# A helical minibinder against nucleoside 2-deoxyribosyltransferase

A phenylalanine is the landmark of this site on nucleoside 2-deoxyribosyltransferase from Hyphomicrobiales, a surface where hydrophobic side chains mingle with small, polar and charged ones. Facing it is a minibinder of 71 residues. The structures and effects on binding described here all come from computational prediction, and none from a laboratory measurement.

Target sequence: MTSIYLAGPEVFLPGAVEMGRRKSALCAKYGFRGLYPLDAEFSGQESEGLSKQIFASNVGLIRACDAIIANLTPFRGPSADAGTVFEVGFAFGVGKPVFAFSNRIDPYLARVRCSHGPLVEKDGQFFARDGMSVENFGLSDNLMIDEAIRAQGREIVAQEVEELRLFTDLGAFEECLRQASRHFN

Starting binder: GKPPEEMTISQMADAILAALYEIAELFQSGDKSAAVKRRIAELLAYISALLPEFEMKLDERERRGDKPSAD

Modelled complex:
């Protein structure tokens, strides 16, 4: 059975276990086995070396699976969850098909403007209040993320979801499953 | 269970994931008893025993160019 590693910030939800069940049930609907890690459940625990073991385990699961589906919905800022972005980069680097979605449709520049205040334009470049330039390629996130997906012939599946469902809506996730179904047929 | 060298990559992935799920449940229980602490330590030791064999089999499969579903 084709296995899919399920990456995303849903592991930080109070209902992370239920979200894992929902995503796994959708995977099964398309004939896939979902591998859903529970990394955040270990935060704050007393065991030494736990983060190293979780890291080694999750890297091994990505290497073992046939593909990854990544939730790149902006998390605690204008960009996707850093752990999820690492997993996308790693999966891409080891030759795994990467399917990705986001529950926001606005481009990265718009989200930086929203989170960091007005931007100053100088000679076609945009700068935030901290004096640093802001990437403006019309992409969903940092170019390294968008271009990794595009290099495999796909786009990030984007939708606009109301705030209350930002991390619980699975419409775009299911579209990633349809893409995966077409890929593995 | 089986010794790691007798397990497939898929079986080891399942075992690692199941062990992590049980550890998470035990942490969430809030039970700090010696018995629960011993169980968590056993599960972590089990994962530690699997990881070298898991990584070795993954290295071999990747060197051969075999697809994951060929296991």
């Amino acid at each position: 059975m084709t296995s899919i590693y399920l990456a995303g910030p849903e592991v930080f939800l109070p209902g992370a276990v239920e979200m894992g069940r929902r995503k796994s049930a959708l995977c099964a609907k398309y004939g896939f086995r979902g591998l859903y890690p529970l990394d955040a459940e270990f935060s704050g625990q007393e065991s030494e070396g736990l983060s190293k073991q979780i890291f080694a385990s999750n890297v091994g699961l990505i290497r073992a699976c046939d593909a990854i589906i990544a939730n790149l919905t902006p998390f605690r800022g204008p960009s996707a969850d850093a752990g999820t972005v690492f997993e996308v980069g790693f999966a891409f680097g080891v030759g795994k098909p990467v399917f990705a979605f986001s529950n926001r449709i606005d481009p990265y520049l718009a989200r930086v403007r929203c989170s960091h205040g007005p931007l100053v334009e100088k000679d076609g470049q945009f700068f935030a209040r901290d004096g640093m330039s802001v990437e403006n390629f019309g992409l969903s996130d940092n170019l390294m993320i968008d271009e990794a997906i595009r290099a495999q012939g796909r786009e990030i599946v984007a939708q606009e979801v109301e705030e209350l469902r930002l991390f619980t809506d699975l419409g775009a996730f299911e579209e990633c499953l349809r893409q995966a179904s077409r890929h593995f047929n | 269970g089986k010794p790691p060298e007798e397990m497939t990559i898929s079986q080891m992935a399942d075992a690692i994931l199941a062990a992590l799920y049980e550890i998470a449940e035990l942490f969430q229980s809030g039970d700090k008893s010696a018995a629960v602490k011993r169980r968590i330590a056993e599960l972590l030791a089990y994962i530690s025993a699997l990881l070298p064999e898991f990584e070795m089999k993954l290295d071999e499969r990747e060197r051969r160019g075999d697809k994951p579903s060929a296991d």

The binder's first helix runs past that phenylalanine, target F42, and also reaches target R33. Its second helix follows the target helix that carries Q53, S57 and R63. Each variant is made from the best design so far, the current lead, and compared with it.

## The first helix beside target F42

L20->F replaces a first-helix leucine that rests against target F42. With it in place, the binder is predicted to outperform the starting design, and it becomes the current lead. The ring still touches F42 and also reaches target I54 and S57, while binder L51 gains contact with S57. The larger side chain probably fills space that leucine leaves open.

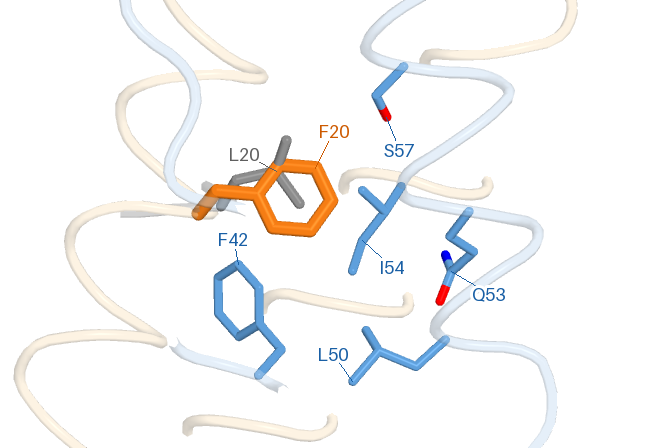
L20->F, with the old side chain in gray, the new one in orange, and target F42, L50, Q53, I54 and S57 in blue. In every panel, a dashed line is a polar contact in that particular model; the description keeps to bonds found in a majority of the models.

## The tail and the surface around target R63

P68->V alters the binder's tail loop, where proline lies against target C65 and D66. In the model, the variant engages the target about as strongly as the current lead, so proline stays. Valine makes no lasting contact, which suggests that the proline's packing contributes little.

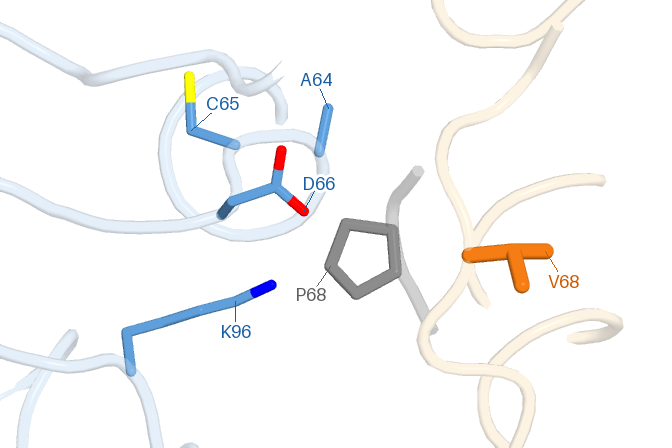
P68->V beside target A64, C65, D66 and K96.

F54->Y adds a hydroxyl to a second-helix ring that covers target G60, L61 and A64. Its predicted binding is judged far worse than the current lead's. The model cannot place this binder reliably, so there are no new contacts to interpret. One possibility is that this close, nonpolar fit offers the hydroxyl neither room nor a hydrogen-bond partner.

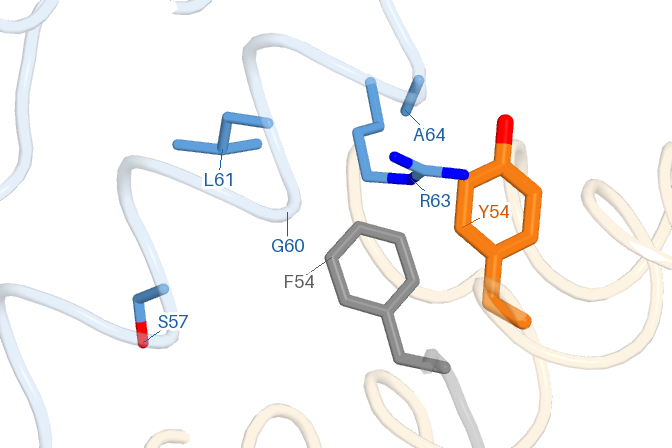
F54->Y with target S57, G60, L61, R63 and A64.

E62->W removes a second-helix glutamate that forms a salt bridge with target R63. With tryptophan there, the binder is expected to underperform the current lead. The indole touches target V94 instead, and the distant hydrogen bond from binder S10 to target R33 disappears. Accommodating the ring may shift the binder as a whole.

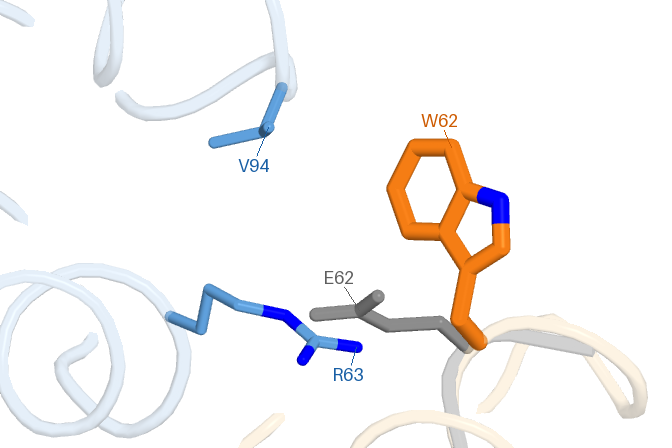
E62->W near target R63 and V94.

## Opposite ends of the helical interface

F27->M exchanges a first-helix ring, set against target F42 and Q45, for a flexible chain. The variant is computed to bind about as strongly as the current lead and is not kept. Methionine reaches the same residues, so it seems an adequate substitute. A salt bridge also appears between binder E25 and target R21, without evident net benefit.

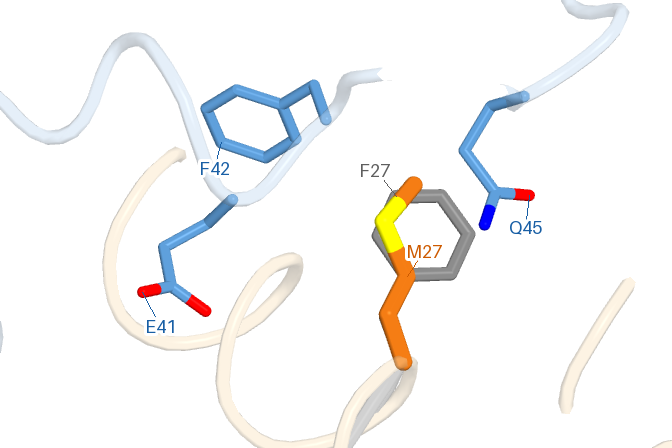
F27->M alongside target E41, F42 and Q45.

E62->L puts a branched hydrocarbon in place of the glutamate paired with target R63. Compared with the current lead, its modelled binding is far worse. Leucine finds no stable partner, and hydrogen bonds are lost from binder S10 to target R33 and from binder R61 to the backbone of target A64. As with tryptophan, the cost may lie in disturbance beyond the mutated position.

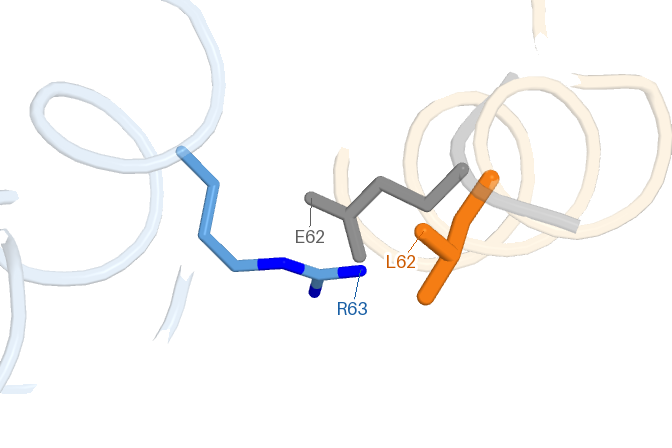
E62->L opposite target R63.

## The middle of the second helix and the salt bridges

L51->F enlarges a second-helix side chain that sits over target A56 and S57. With this mutation, the binder roughly matches the current lead in predicted binding, and leucine is retained. The ring meets the same small residues, so its extra bulk apparently adds nothing useful.

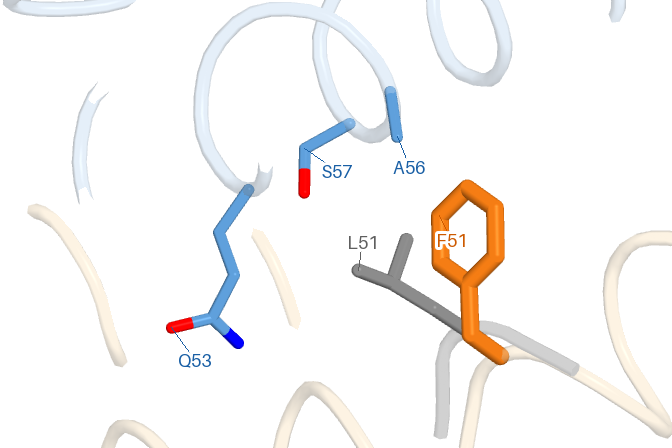
L51->F with target Q53, A56 and S57.

D14->N neutralizes the first-helix aspartate that forms a salt bridge with target R33. The variant is predicted to engage the target far less strongly than the current lead, and no trustworthy bound arrangement emerges. Because asparagine is nearly the same size and shape as aspartate, the lost charge is the likely cause.

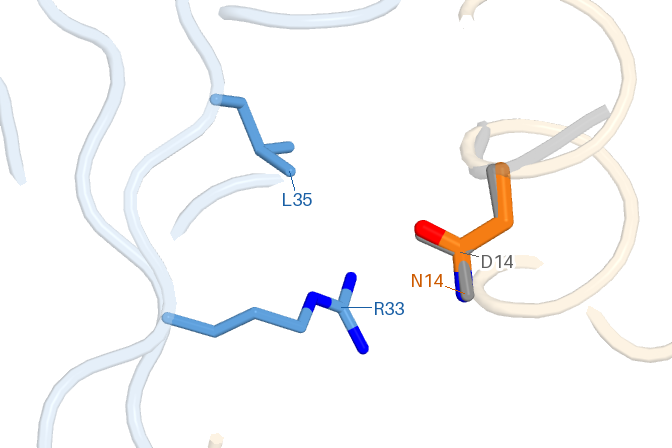
D14->N near target R33 and L35, with the variant superimposed on the earlier design's pose.

E62->A trims the glutamate that pairs with target R63 to a methyl group. Its computed binding is judged about equivalent to the current lead's, and glutamate stays. Alanine only grazes R63, so this salt bridge appears dispensable, perhaps because binder D59 also pairs with that arginine. The setbacks with tryptophan and leucine therefore more likely reflect added hydrophobic bulk than lost charge.

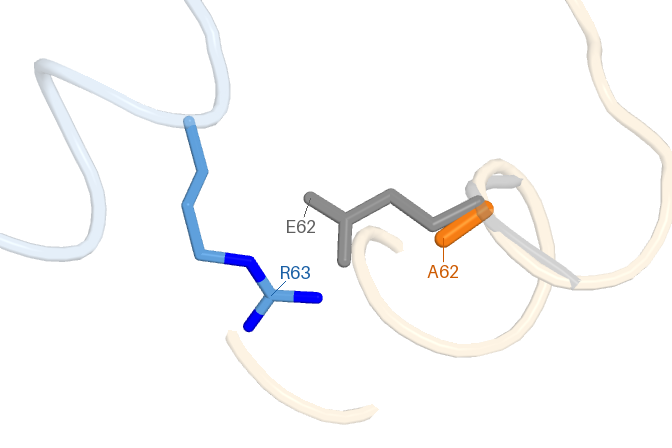
E62->A facing target R63.

## The second helix along target Q53 and S57

L44->R changes a second-helix residue whose contact is a hydrogen bond from its backbone to target Q53. With arginine in place, the binder is predicted to outperform the current lead and takes over that role, with L20->F carried along. The backbone bond persists, while the new side chain lies along target L50 and Q53 and hydrogen-bonds to Q53 and the backbone of target E48. Binder F20 now touches Q53 too. Arginine probably suits this spot because its long stem can pack while its tip donates hydrogen bonds.

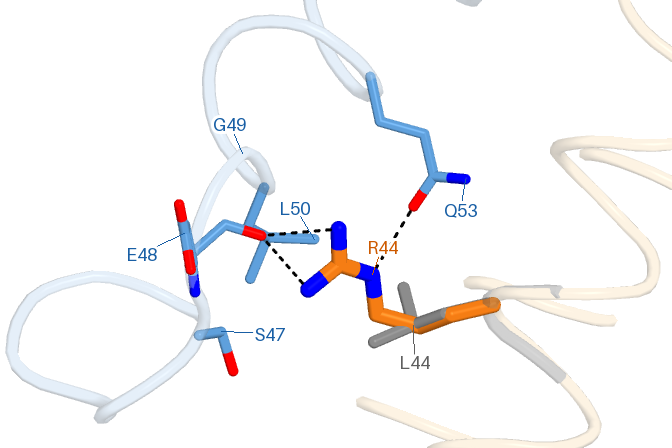
L44->R among target S47, E48, G49, L50 and Q53.

L51->V shortens the side chain over target A56 and S57. In the model, this variant binds less strongly than the current lead. Valine keeps those neighbors, so the local contacts do not explain the decline, although binder L17 loses touch with target P37. Since phenylalanine is tolerated here, valine's shorter reach or weaker preference for helices may be responsible.

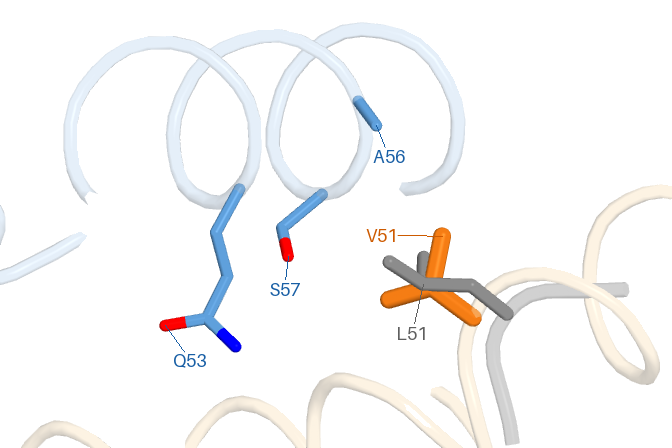
L51->V beside target Q53, A56 and S57.

I47->H places a polar ring on the second helix, where isoleucine leans against target Q53. Its predicted binding is judged worse than the current lead's. Histidine touches and hydrogen-bonds to target Q53 and S57, but the first helix's contacts change. Binder F20 trades target Q53 and I54 for P37 and L38, binder A24 gains target L38, and binder L17 loses target L61. The new hydrogen bonds seem not to repay the disturbed packing.

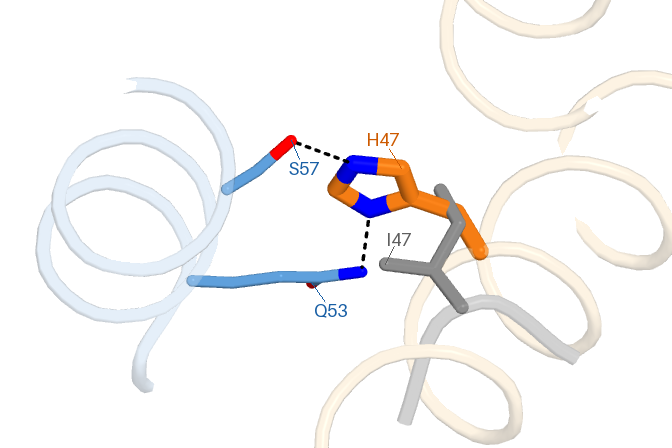
I47->H with target Q53 and S57.

## The surface spanning target E41, F42 and Q53

A24->H enlarges a first-helix alanine next to target E41 and F42. With histidine there, the binder is expected to be about level with the current lead, so alanine remains. The ring keeps those contacts and extends to target V17 and L38. The cost of partly burying a polar group may offset the extra packing.

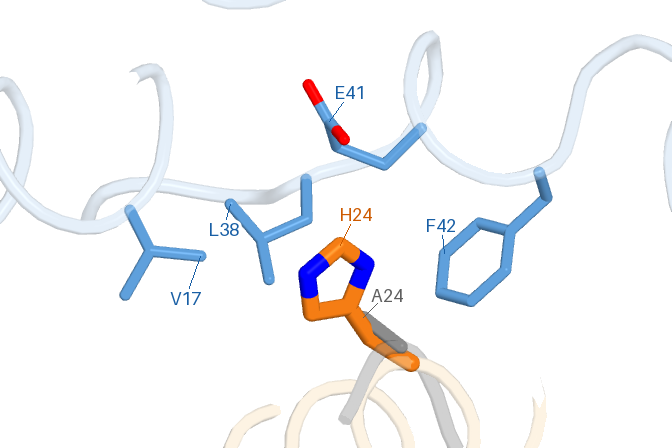
A24->H among target V17, L38, E41 and F42.

F27->W widens the ring that meets target F42 and Q45. The variant is computed to engage the target far less strongly than the current lead. Tryptophan holds no consistent contact, and binder S10, L17 and F54 lose touch with target R33, P37 and L61, respectively. A position that accepts phenylalanine or methionine may be unable to fit an indole without moving the binder.

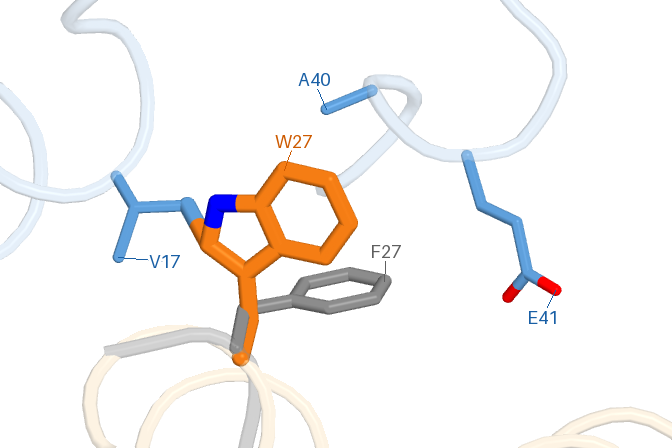
F27->W near target V17, A40 and E41, with the old binder superimposed on the new pose.

I47->F substitutes a nonpolar ring for the isoleucine against target Q53. Set against the current lead, its predicted binding is far worse. The ring touches target Q53 and S57, but binder F20 again leaves Q53 and I54, meeting target P37 instead, and binder Y21 loses its hydrogen bond to the backbone of target Y36. New contacts from binder L17 to Y36 and from binder F27 to target E41 do not compensate. Both rings tried at position 47 appear to compete with F20 for space.

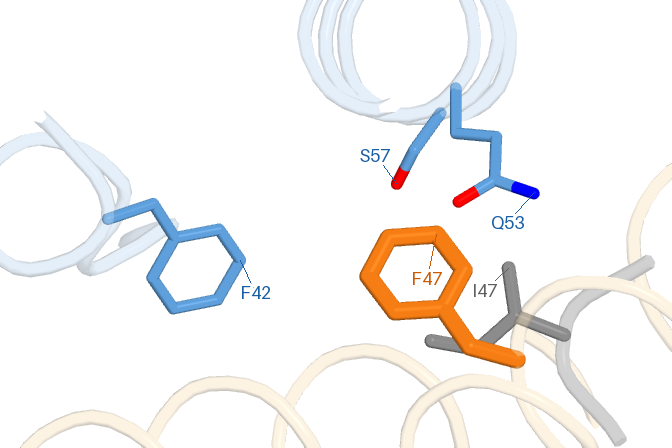
I47->F alongside target F42, Q53 and S57.

## The interface as a whole

The best design is L20->F + L44->R. It is predicted to bind far better than the starting design, and its interface is modelled with confidence.

Final binder: GKPPEEMTISQMADAILAAFYEIAELFQSGDKSAAVKRRIAELRAYISALLPEFEMKLDERERRGDKPSAD

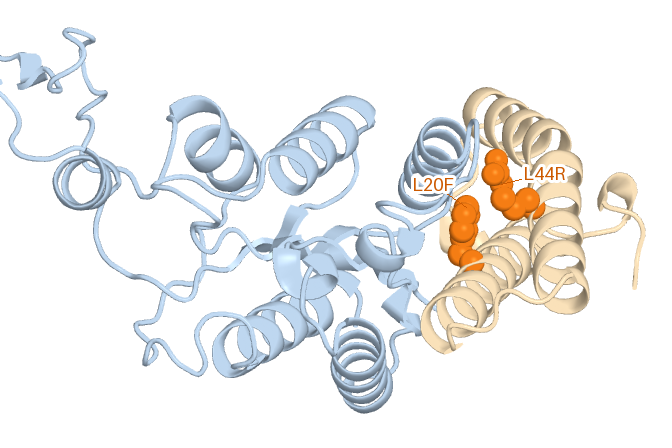
The final complex, with the target in pale blue, the binder in pale orange, and the side chains introduced by L20->F + L44->R as orange spheres.

The predictions favor phenylalanine at binder position 20, spanning target F42, I54 and S57, and arginine at 44, reaching along target Q53 to the backbone of E48. They also favor keeping the negative charge of D14 opposite target R33 and the unsubstituted ring of F54 over target G60, L61 and A64. Position 27 accepts phenylalanine or methionine, position 51 accepts leucine or phenylalanine, and histidine at 24, alanine at 62 and valine at 68 make little difference.

They disfavor histidine or phenylalanine in place of I47, tryptophan at 27, valine at 51, tyrosine at 54, asparagine at 14 and bulky hydrophobic residues at 62. In these models, a larger side chain helps where it reaches new target surface and leaves its neighbors' contacts intact.